The target is ferrous iron transport protein A from Pseudomonadota.

Target sequence: MTAPSRPTFPLSLAEEGATVRVIAIRGGSAFVLRVAELGINVGCELAVRQREGGGLVVARGAARFALGAGMAQRILVAAEGAADESSQRSKQS

Starting antibody Fv, with VH and VL each numbered sequentially: VH: EVQLVESGGGLVQPGGSLRLSCAASGFTFSSYRMNWVRQAPGKGLEWVSWIVSSGSSTYYADSVKGRFTISRDNAKNSLSLQMNSLRDEDTAVYYCARFVIGESGIGLDVWGQGTTVTVSS VL: DIQMTQSPSSVSASVGDRVTITCRASQGIDKFLAWYQQKPGKAPKFLIYAASSLQSGVPSRFSGSGSGTDFTLTISSLQPEDFATYYCLQVLTDLGTFGGGTKVEIK

Backbone model:
Amino acid sequence: MTAPSRPTFPLSLAEEGATVRVIAIRGGSAFVLRVAELGINVGCELAVRQREGGGLVVARGAARFALGAGMAQRILVAAEGAADESSQRSKQS
Amino acid sequence: EVQLVESGGGLVQPGGSLRLSCAASGFTFSSYRMNWVRQAPGKGLEWVSWIVSSGSSTYYADSVKGRFTISRDNAKNSLSLQMNSLRDEDTAVYYCARFVIGESGIGLDVWGQGTTVTVSS
Amino acid sequence: DIQMTQSPSSVSASVGDRVTITCRASQGIDKFLAWYQQKPGKAPKFLIYAASSLQSGVPSRFSGSGSGTDFTLTISSLQPEDFATYYCLQVLTDLGTFGGGTKVEIK
């Protein structure tokens, strides 16, 4: 299998209304455990509900969580479905 | 062809106001996060503000918070920057830029030509 | 805030030279770094994303490397059209940060 068809990017960059899948969590074991206490693990699907200042409100199933900017920057995601097509590059060689 | 064209720059006194516009063509404007980046004479680039594709959320550099307002009109393919309480340090070329997250890149991929704002007494 | 420190601030080089520009992040940014080229009076041009992936249409003499905090842009054989100022940009945080720039000029 080649590299994923959609790029991996920080959750902090996700648009409101996007659905994303967690690919990796940047940090030591203490941070991974803190994020896991929210039910956020690699493979988990999140829906971005709104942006608030430097943070995000996300949904995991029926549950909602406010994530600070520091957490959101360290959770790496890929778009689920249509988000990649909305980010097409503008140039051809 | 994808194009961004800025306008509305000019000479203004400190404390004054200007509204910059950016006209977009050649792509589905409503699908992209849009950005303002500025460059003071002889200086580097500073990312000033961005607005999500829907227009529902905005972000600002600390240097402009409370004075600048970014907005977009997706029906008119137009991005705006309202600049109030202008200061000497706001003198710069202001660029409109498109942000992409996709197989072809993560970053500011298309830039306009820039519009010059000069704040001087 | 994540500060991006570019070095050198300028470099004098001849056509055909190999030029290396570095960018250092104050915190780890994984591979979320882009490189831009800017000629006087012009808007920046997107060269490299994700530290090492070339934009379509960028000549193969340009390459990027690095991850974490230390990043390098290399021009393997400098051409006349490559005399410009180069900027790195971190795109990890909500509002990204440009480096201070590196001017590549004729020796």
């Amino acid at each position: 299998m080649t590299a994923p068809s959609r790029p991996t990017f920080p959750l902090s960059l996700a648009e409101e209304g996007a659905t994303v899948r967690v690919i990796a969590i940047r940090g030591g074991s203490a941070f991974v455990l803190r994020v896991a206490e929210l039910g956020i693990n690699v493979g988990c699907e999140l829906a971005v509900r709104q942006r608030e200042g430097g943070g995000l409100v996300v949904a995991r199933g029926a549950a909602r969580f406010a994530l600070g900017a520091g957490m959101a920057q360290r959770i790496l995601v890929a778009a689920e479905g249509a988000a990649d097509e909305s980010s097409q590059r503008s140039k051809q060689s | 062809e994808v194009q961004l064209v800025e306008s509305g720059g000019g000479l203004v006194q400190p404390g004054g106001s200007l509204r910059l516009s950016c006209a977009a063509s050649g792509f589905t404007f409503s699908s992209y996060r849009m950005n303002w980046v500025r460059q003071a004479p002889g200086k580097g680039l500073e990312w000033v503000s961005w607005i999500v594709s829907s227009g529902s959320s905005t972000y600002y550099a600390d240097s402009v918070k409370g004075r600048f307002t970014i907005s977009r009109d997706n029906a008119k393919n137009s991005l705006s920057l309202q600049m109030n309480s202008l200061r000497d340090e706001d003198t710069a070329v202001y660029y409109c830029a498109r942000f992409v997250i996709g197989e072809s890149g993560i970053g500011l991929d298309v830039w306009g030509q820039g519009t010059t704002v000069t704040v001087s007494s | 805030d994540i500060q991006m420190t570019q070095s050198p601030s300028s470099v004098s080089a001849s056509v055909g030279d190999r030029v290396t520009i570095t960018c250092r992040a104050s915190q780890g940014i994984d591979k979320f770094l882009a490189w831009y080229q800017q000629k006087p009076g012009k808007a920046p041009k997107f060269l490299i994303y994700a530290a090492s992936s070339l934009q379509s249409g960028v000549p193969s003499r340009f390459s990027g490397s690095g991850s974490g905090t230390d990043f390098t842009l290399t021009i393997s054989s400098l051409q006349p059209e490559d005399f410009a100022t180069y900027y790195c940009l971190q795109v990890l945080t909500d509002l990204g940060t440009f480096g201070g720039g590196t001017k590549v000029e004729i020796k």

All structures and outcomes here are computed rather than measured, with each effect judged by comparing the scores of predicted interfaces.

## Mutant 1: VH 52 and 102

Problem: What does VH Val52Ser/Gly102Ser, in CDR-H2 and CDR-H3, do to the starting design?

Solution: It outperforms the start in silico and becomes the parent, the design on which further mutations are made. VH Val52 grazes target Glu15 and Arg51, while serine grazes only Glu15. VH 102 skims target Pro7 before and after. A small polar residue may suit the charged surroundings of position 52 better than valine, but neither mutation can be credited alone.

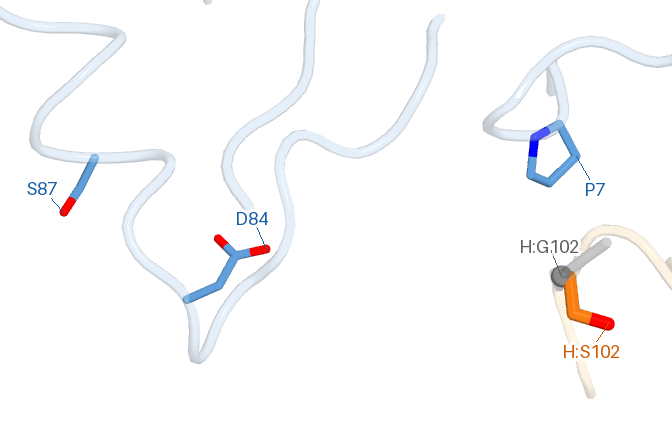
VH Gly102Ser, with the old residue in gray, the new one in orange, and target Pro7, Asp84 and Ser87 in blue. Each close-up shows one of several predicted models, with close polar atoms joined by dashes; only those that persist from model to model count as bonds in the text.

## Mutant 2: VH 100 and 103

Problem: How does VH Val100Thr/Glu103Ser, both in CDR-H3, compare with the parent?

Solution: The two are about level by the score, so the parent stays. Neither valine nor threonine at VH 100 keeps a steady contact. VH Glu103 brushes target Pro4, Ser5 and Pro7, and serine still brushes Ser5 and Pro7. Such peripheral positions probably have little to lose.

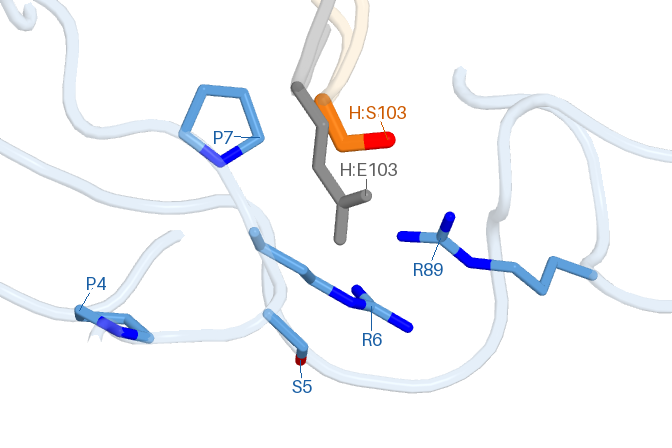
VH Glu103Ser beside target Pro4, Ser5, Arg6 and Pro7.

## Mutant 3: VH 56 and 102

Problem: What comes of enlarging serines in CDR-H2 and CDR-H3 with VH Ser56Tyr/Ser102Leu?

Solution: Predicted binding hardly moves, and the mutations are not kept. VH 56 trades a hydrogen bond to target Glu16 for packing against it, while VH Leu102 still only skims target Pro7. VH Arg33 and Ser52 gain packing on target Glu15, and Ser52 gains a hydrogen bond to Glu16, but VH Phe99 loses its packing on target Leu13. The gains and losses may cancel.

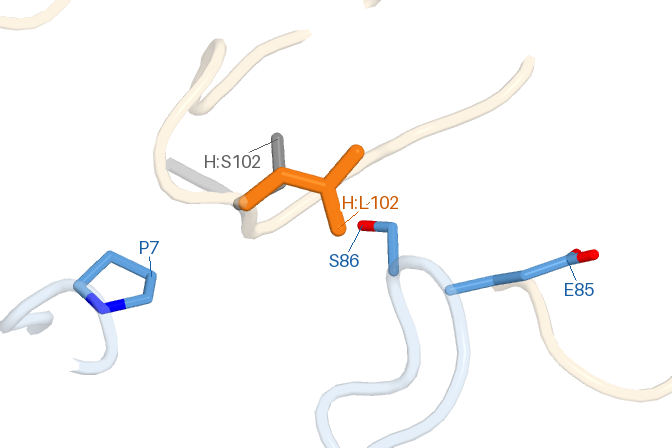
VH Ser102Leu with target Pro7, Glu85 and Ser86.

## Mutant 4: VH 53 and 57

Problem: How does CDR-H2 respond to VH Ser53His/Ser57Arg?

Solution: The mutant is far inferior by the score and is dropped. In the parent, VH Ser53 hydrogen-bonds to target Glu15 through backbone and side chain, while VH Ser57 hydrogen-bonds to target Glu16 and rests against Arg51. The mutant cannot be placed reliably, so its contacts are unknown. Either larger side chain could crowd this polar patch.

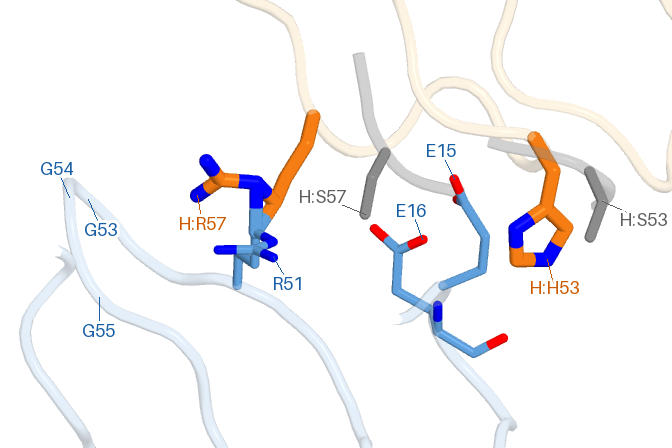
VH Ser53His/Ser57Arg with target Glu15, Glu16 and Arg51.

## Mutant 5: Tyrosine at VH 101

Problem: What happens when VH Ile101Tyr brings an aromatic ring to this CDR-H3 position?

Solution: It is predicted to impair binding severely, so isoleucine stays. VH Ile101 nestles against target Phe9 and Leu13, a hydrophobic patch well matched to an aliphatic side chain. With tyrosine, no trustworthy arrangement of the complex emerges. Its longer, rigid side chain may simply not fit.

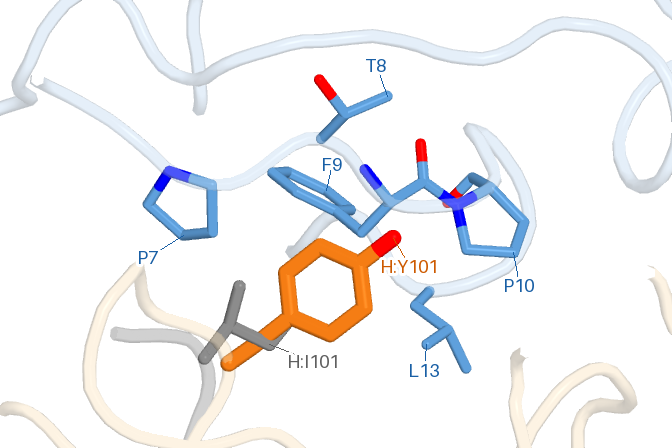
VH Ile101Tyr laid onto the parent's pose, with target Pro7, Phe9, Pro10 and Leu13.

## Mutant 6: VL 91 and 92

Problem: What is the effect of swapping neighbours in CDR-L3 with VL Val91Leu/Leu92Val?

Solution: The swap is superior by the score and becomes the parent. VL Leu91 lightly touches target Pro10 as well as Leu13, which valine already reaches. VL Val92 gives up packing on Pro10 but retains packing on target Gln73 and the backbone hydrogen bond to Ser12, a bond that needs no particular side chain. Elsewhere, VH Phe99 and Ile101 stop packing on target Leu13, as does VL Asp30 on target Arg26. These changes, mostly losses, do not explain the gain.

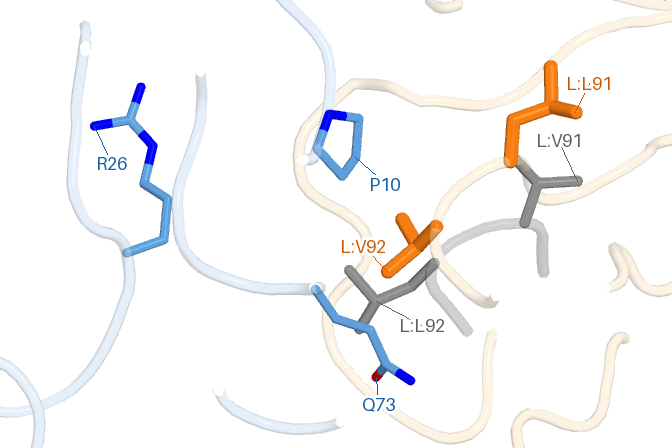
VL Val91Leu/Leu92Val with target Pro10, Arg26 and Gln73.

## Mutant 7: VL 30 and 93

Problem: How does VL Asp30Phe/Thr93His, in CDR-L1 and CDR-L3, fare?

Solution: It underperforms in silico and is set aside. VL Asp30 forms a salt bridge with target Arg26, which phenylalanine replaces with packing against Arg26 and Arg74. VL Thr93 sits against target Gln73, whereas histidine only grazes Ser12, Leu13, Ala69 and Gln73. The cost could come from the bulky ring at 30, the looser fit at 93, or both.

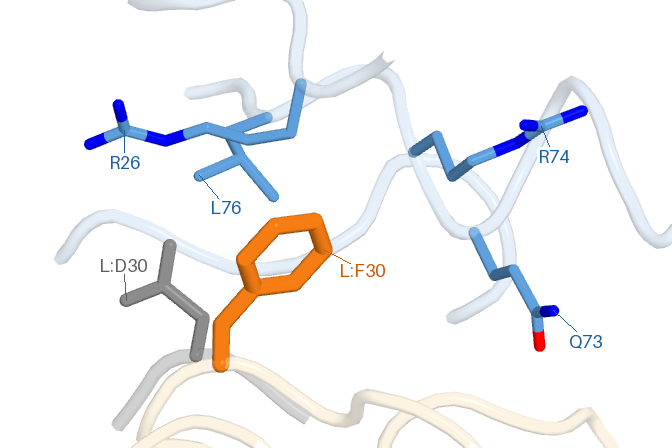
VL Asp30Phe with target Arg26, Gln73, Arg74 and Leu76.

## Mutant 8: Glutamate at VL 30

Problem: What does VL Asp30Glu do by lengthening the side chain while keeping its charge?

Solution: This mutant is inferior by the score, and aspartate remains. Glutamate preserves the salt bridge to target Arg26 and adds packing against it, but the antibody shifts on the target. Accommodating the extra methylene may disturb the fit elsewhere.

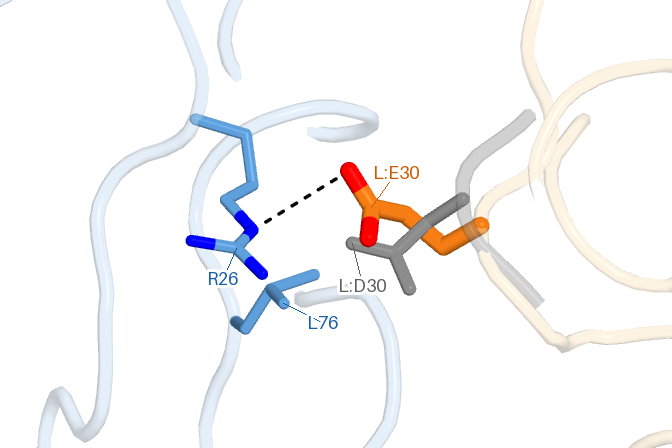
VL Asp30Glu beside target Arg26 and Leu76.

## Mutant 9: Isoleucine at VL 30

Problem: What if the same position turns hydrophobic, with VL Asp30Ile?

Solution: It roughly ties with the parent in silico and is not adopted. The salt bridge gives way to packing on target Arg26 and Leu76, and VL Val92 moves its packing from target Gln73 to Pro10. A negative charge appears dispensable here, perhaps because arginine's long stem also offers a nonpolar surface.

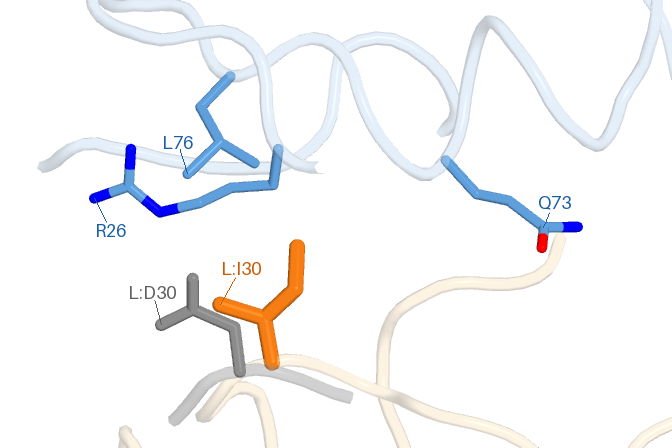
VL Asp30Ile with target Arg26, Gln73 and Leu76.

## Mutant 10: VH 101 and VL 30

Problem: What results from changing both chains with VH Ile101Leu/VL Asp30Gly?

Solution: The pair underperforms by a wide margin in silico and is discarded. VH Leu101 keeps target Phe9 and adds Leu13, while VL Gly30 loses the salt bridge and scarcely reaches target Arg26. The pose shifts, the VL Gly28 backbone gains a hydrogen bond to Arg26, and VL Val92 trades target Gln73 for Pro10. Altered branching at 101 or a floppier CDR-L1 could be responsible.

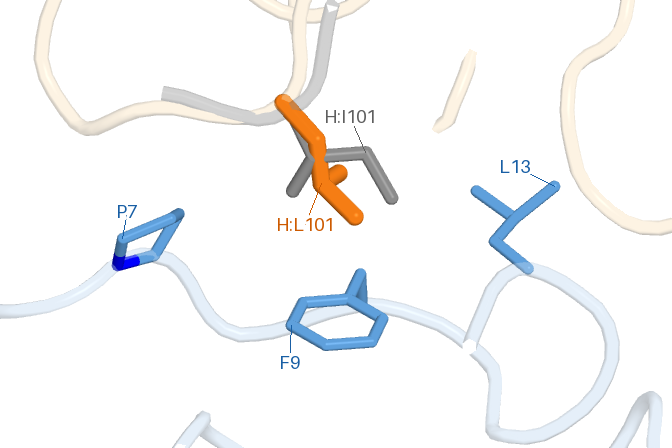
VH Ile101Leu with target Pro7, Phe9 and Leu13.

## Mutant 11: Tryptophan at VH 101

Problem: How does VH Ile101Trp compare with the parent?

Solution: It is far inferior by the score, and the parent stands. Isoleucine packs against target Phe9, whereas the tryptophan mutant has no dependable placement. Together with the tyrosine result, this suggests that the site lacks room for a large aromatic side chain.

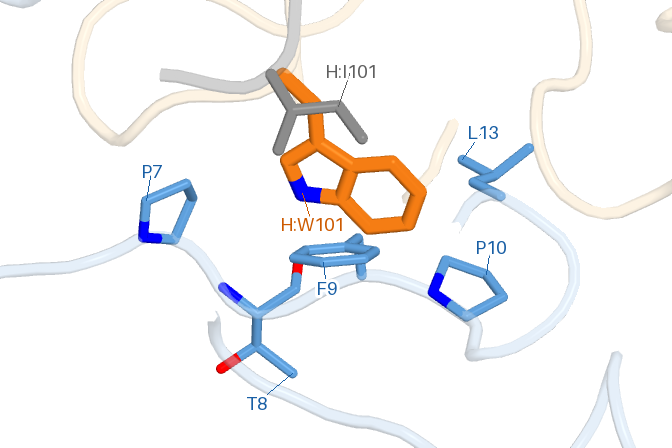
VH Ile101Trp laid onto the parent's pose, with target Pro7, Phe9, Pro10 and Leu13.

## Mutant 12: VH 53 and VL 91

Problem: What follows from VH Ser53Asn/VL Leu91Phe, in CDR-H2 and CDR-L3?

Solution: The combination is predicted to impair binding greatly and is not kept. VH Asn53 retains the backbone hydrogen bond to target Glu15, but the side-chain bond becomes plain packing. VL Phe91 presses on target Leu13, which leucine only grazes, and VH Phe99 and Ile101 regain Leu13 as the pose shifts. The lost hydrogen bond or the displacement may outweigh the added packing.

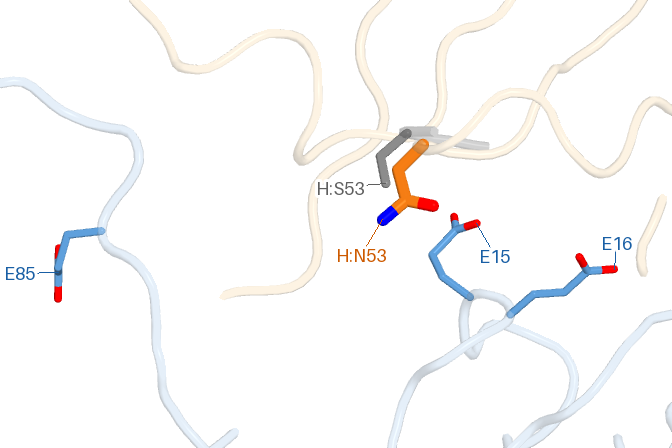
VH Ser53Asn with target Glu15, Glu16 and Glu85.

## Mutant 13: VH 100 and 103 revisited

Problem: What does VH Val100Thr/Glu103Ser do now that the parent carries the CDR-L3 swap?

Solution: Again it makes little difference by the score, and the parent is unchanged. VH 100 has no lasting contact, and either residue at VH 103 merely skims target Ser5 and Pro7. These side chains seem to matter little in both backgrounds.

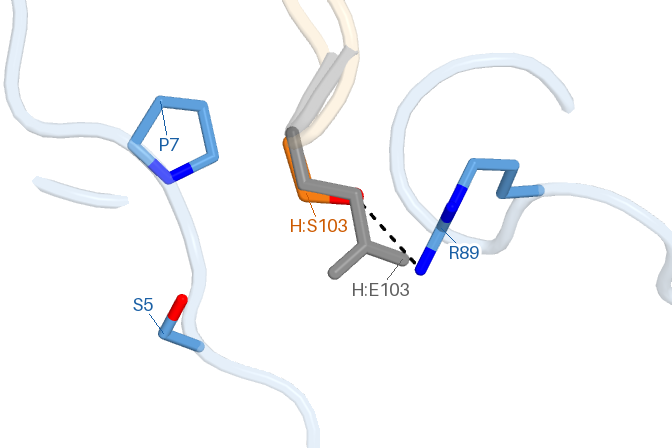
VH Glu103Ser with target Ser5, Pro7 and Arg89.

## Mutant 14: Arginine at VH 57

Problem: How does VH Ser57Arg behave on its own?

Solution: It underperforms heavily in silico, so serine stays. The hydrogen bond to target Glu16 becomes a salt bridge, with packing on Glu16 and Arg51. That looks attractive, but it puts a bulky cation against the target's own arginine, and repulsion or crowding may dominate. This mutation could also account for mutant 4, though it does not clear VH Ser53His.

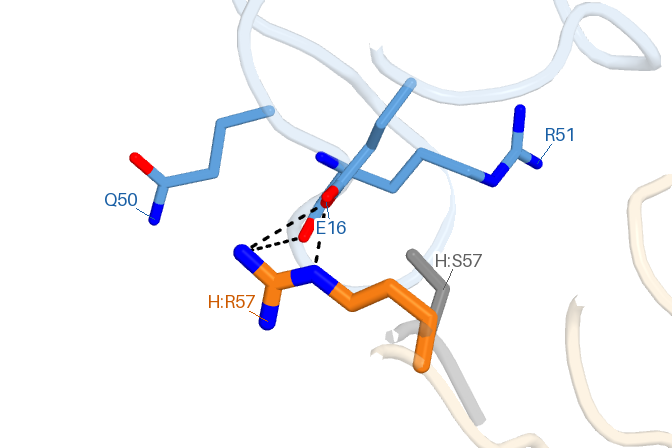
VH Ser57Arg with target Glu16, Gln50 and Arg51.

## Mutant 15: Arginine at VH 31

Problem: What about an arginine in CDR-H1, with VH Ser31Arg?

Solution: Predicted binding is essentially unchanged, and the mutation is left behind. Serine brushes target Glu85, while arginine brushes target Lys91 and forms no salt bridge. Neither appears to engage the target's C-terminal stretch enough to matter.

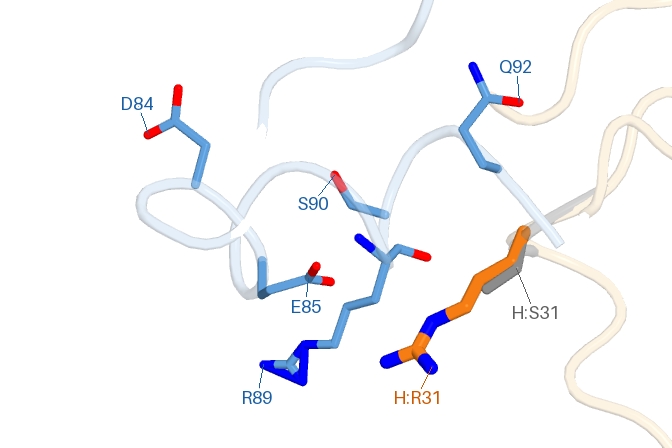
VH Ser31Arg with target Asp84, Glu85 and Arg89.

## Mutant 16: Proline at VL 94

Problem: What is the effect of VL Asp94Pro in CDR-L3?

Solution: It is predicted to improve binding and becomes the parent. Aspartate's salt bridge to target Arg51 disappears, and proline lies against target Gly54. In the shifted pose, VH Tyr59 packs on target Arg51 and Gly53, VL Val92 trades target Gln73 for Pro10, and VH Ser57 loses its hydrogen bond to target Glu16. Proline may stiffen CDR-L3 and fit closely against the target's glycine-rich loop, repaying the lost polar contacts.

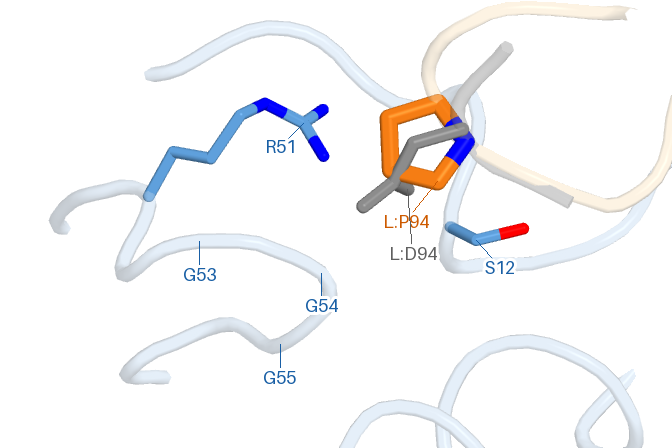
VL Asp94Pro with target Ser12, Arg51, Gly53 and Gly54.

## Mutant 17: VH 52 and VL 32

Problem: How does VH Ser52Thr/VL Phe32Arg, in CDR-H2 and CDR-L1, fare?

Solution: By the score it is far inferior, and it is dropped. In the parent, VH Ser52 only grazes target Glu15, while VL Phe32 lies across target Thr8, Phe9, Pro10 and Leu76. The mutant's placement is too uncertain to show contacts. Putting a charge on that largely nonpolar surface is a plausible cause, though VL Phe32Arg is not tested alone.

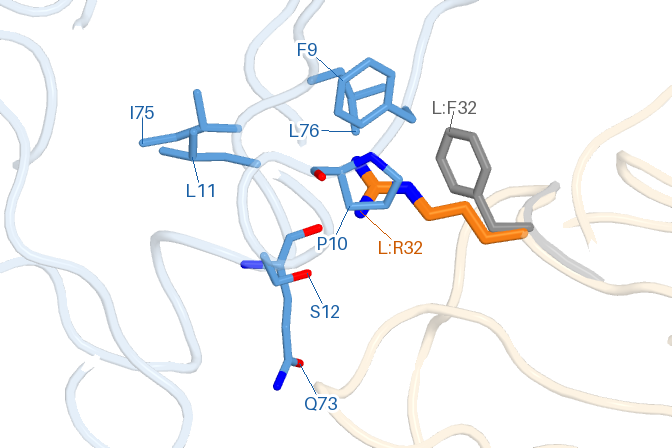
VL Phe32Arg laid onto the parent's pose, with target Phe9, Pro10 and Leu76.

## Mutant 18: Threonine at VH 52

Problem: What does VH Ser52Thr do by itself?

Solution: It underperforms in silico, though less than the pair does, and serine is retained. Threonine packs on target Glu15, the pose shifts, and VH Ser57 recovers its hydrogen bond to target Glu16. Like the original valine, threonine branches close to the backbone, which may hinder the preferred fit.

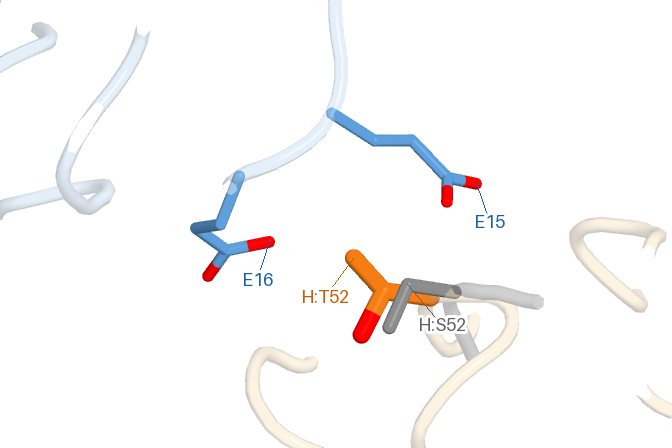
VH Ser52Thr beside target Glu15 and Glu16.

## The resulting design

The best design is mutant 16, which carries VH Val52Ser/Gly102Ser and VL Val91Leu/Leu92Val/Asp94Pro. It far outperforms the start in silico, and its interface is predicted with confidence.

Final sequence: VH: EVQLVESGGGLVQPGGSLRLSCAASGFTFSSYRMNWVRQAPGKGLEWVSWISSSGSSTYYADSVKGRFTISRDNAKNSLSLQMNSLRDEDTAVYYCARFVISESGIGLDVWGQGTTVTVSS VL: DIQMTQSPSSVSASVGDRVTITCRASQGIDKFLAWYQQKPGKAPKFLIYAASSLQSGVPSRFSGSGSGTDFTLTISSLQPEDFATYYCLQLVTPLGTFGGGTKVEIK

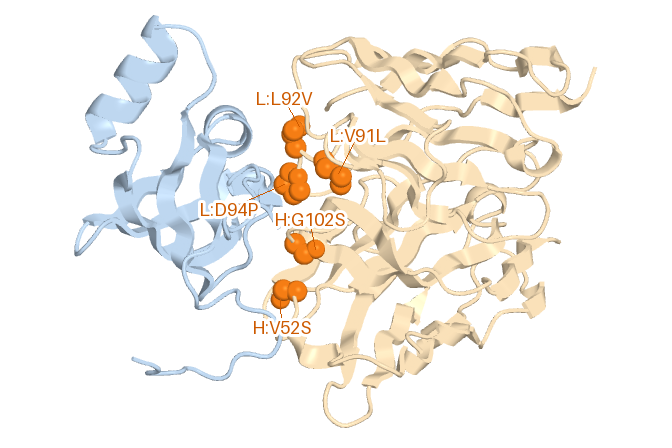
The final complex, with the target in pale blue, the antibody in pale orange, and side chains that differ from the start as orange spheres.

## What this target wants

The predictions favor well-fitted hydrophobic side chains around target Phe9 and Pro10: isoleucine at VH 101, phenylalanine at VL 32, and valine at VL 92, which arrives together with VL Leu91 and bonds to target Ser12 through its backbone. They argue against large aromatics at VH 101 and, less directly, a charge at VL 32.

Around target Glu15 and Glu16, they favor small serines at VH 52, 53 and 57, and disfavor threonine at 52 and especially arginine at 57. VH Ser53 hydrogen-bonds to Glu15, while VH Arg33, never mutated, forms a salt bridge with it and bonds to the backbone of target Leu13.

At target Arg51 and the nearby glycines, packing by VH Trp50, VH Tyr59 and VL Pro94 is preferred in silico to the arrangement with a salt bridge from VL 94. Opposite target Arg26, VL 30 accepts aspartate or isoleucine, while glutamate does worse. Throughout, the predictions reward side chains that fit the available space, and an added contact or salt bridge is no guarantee of a gain.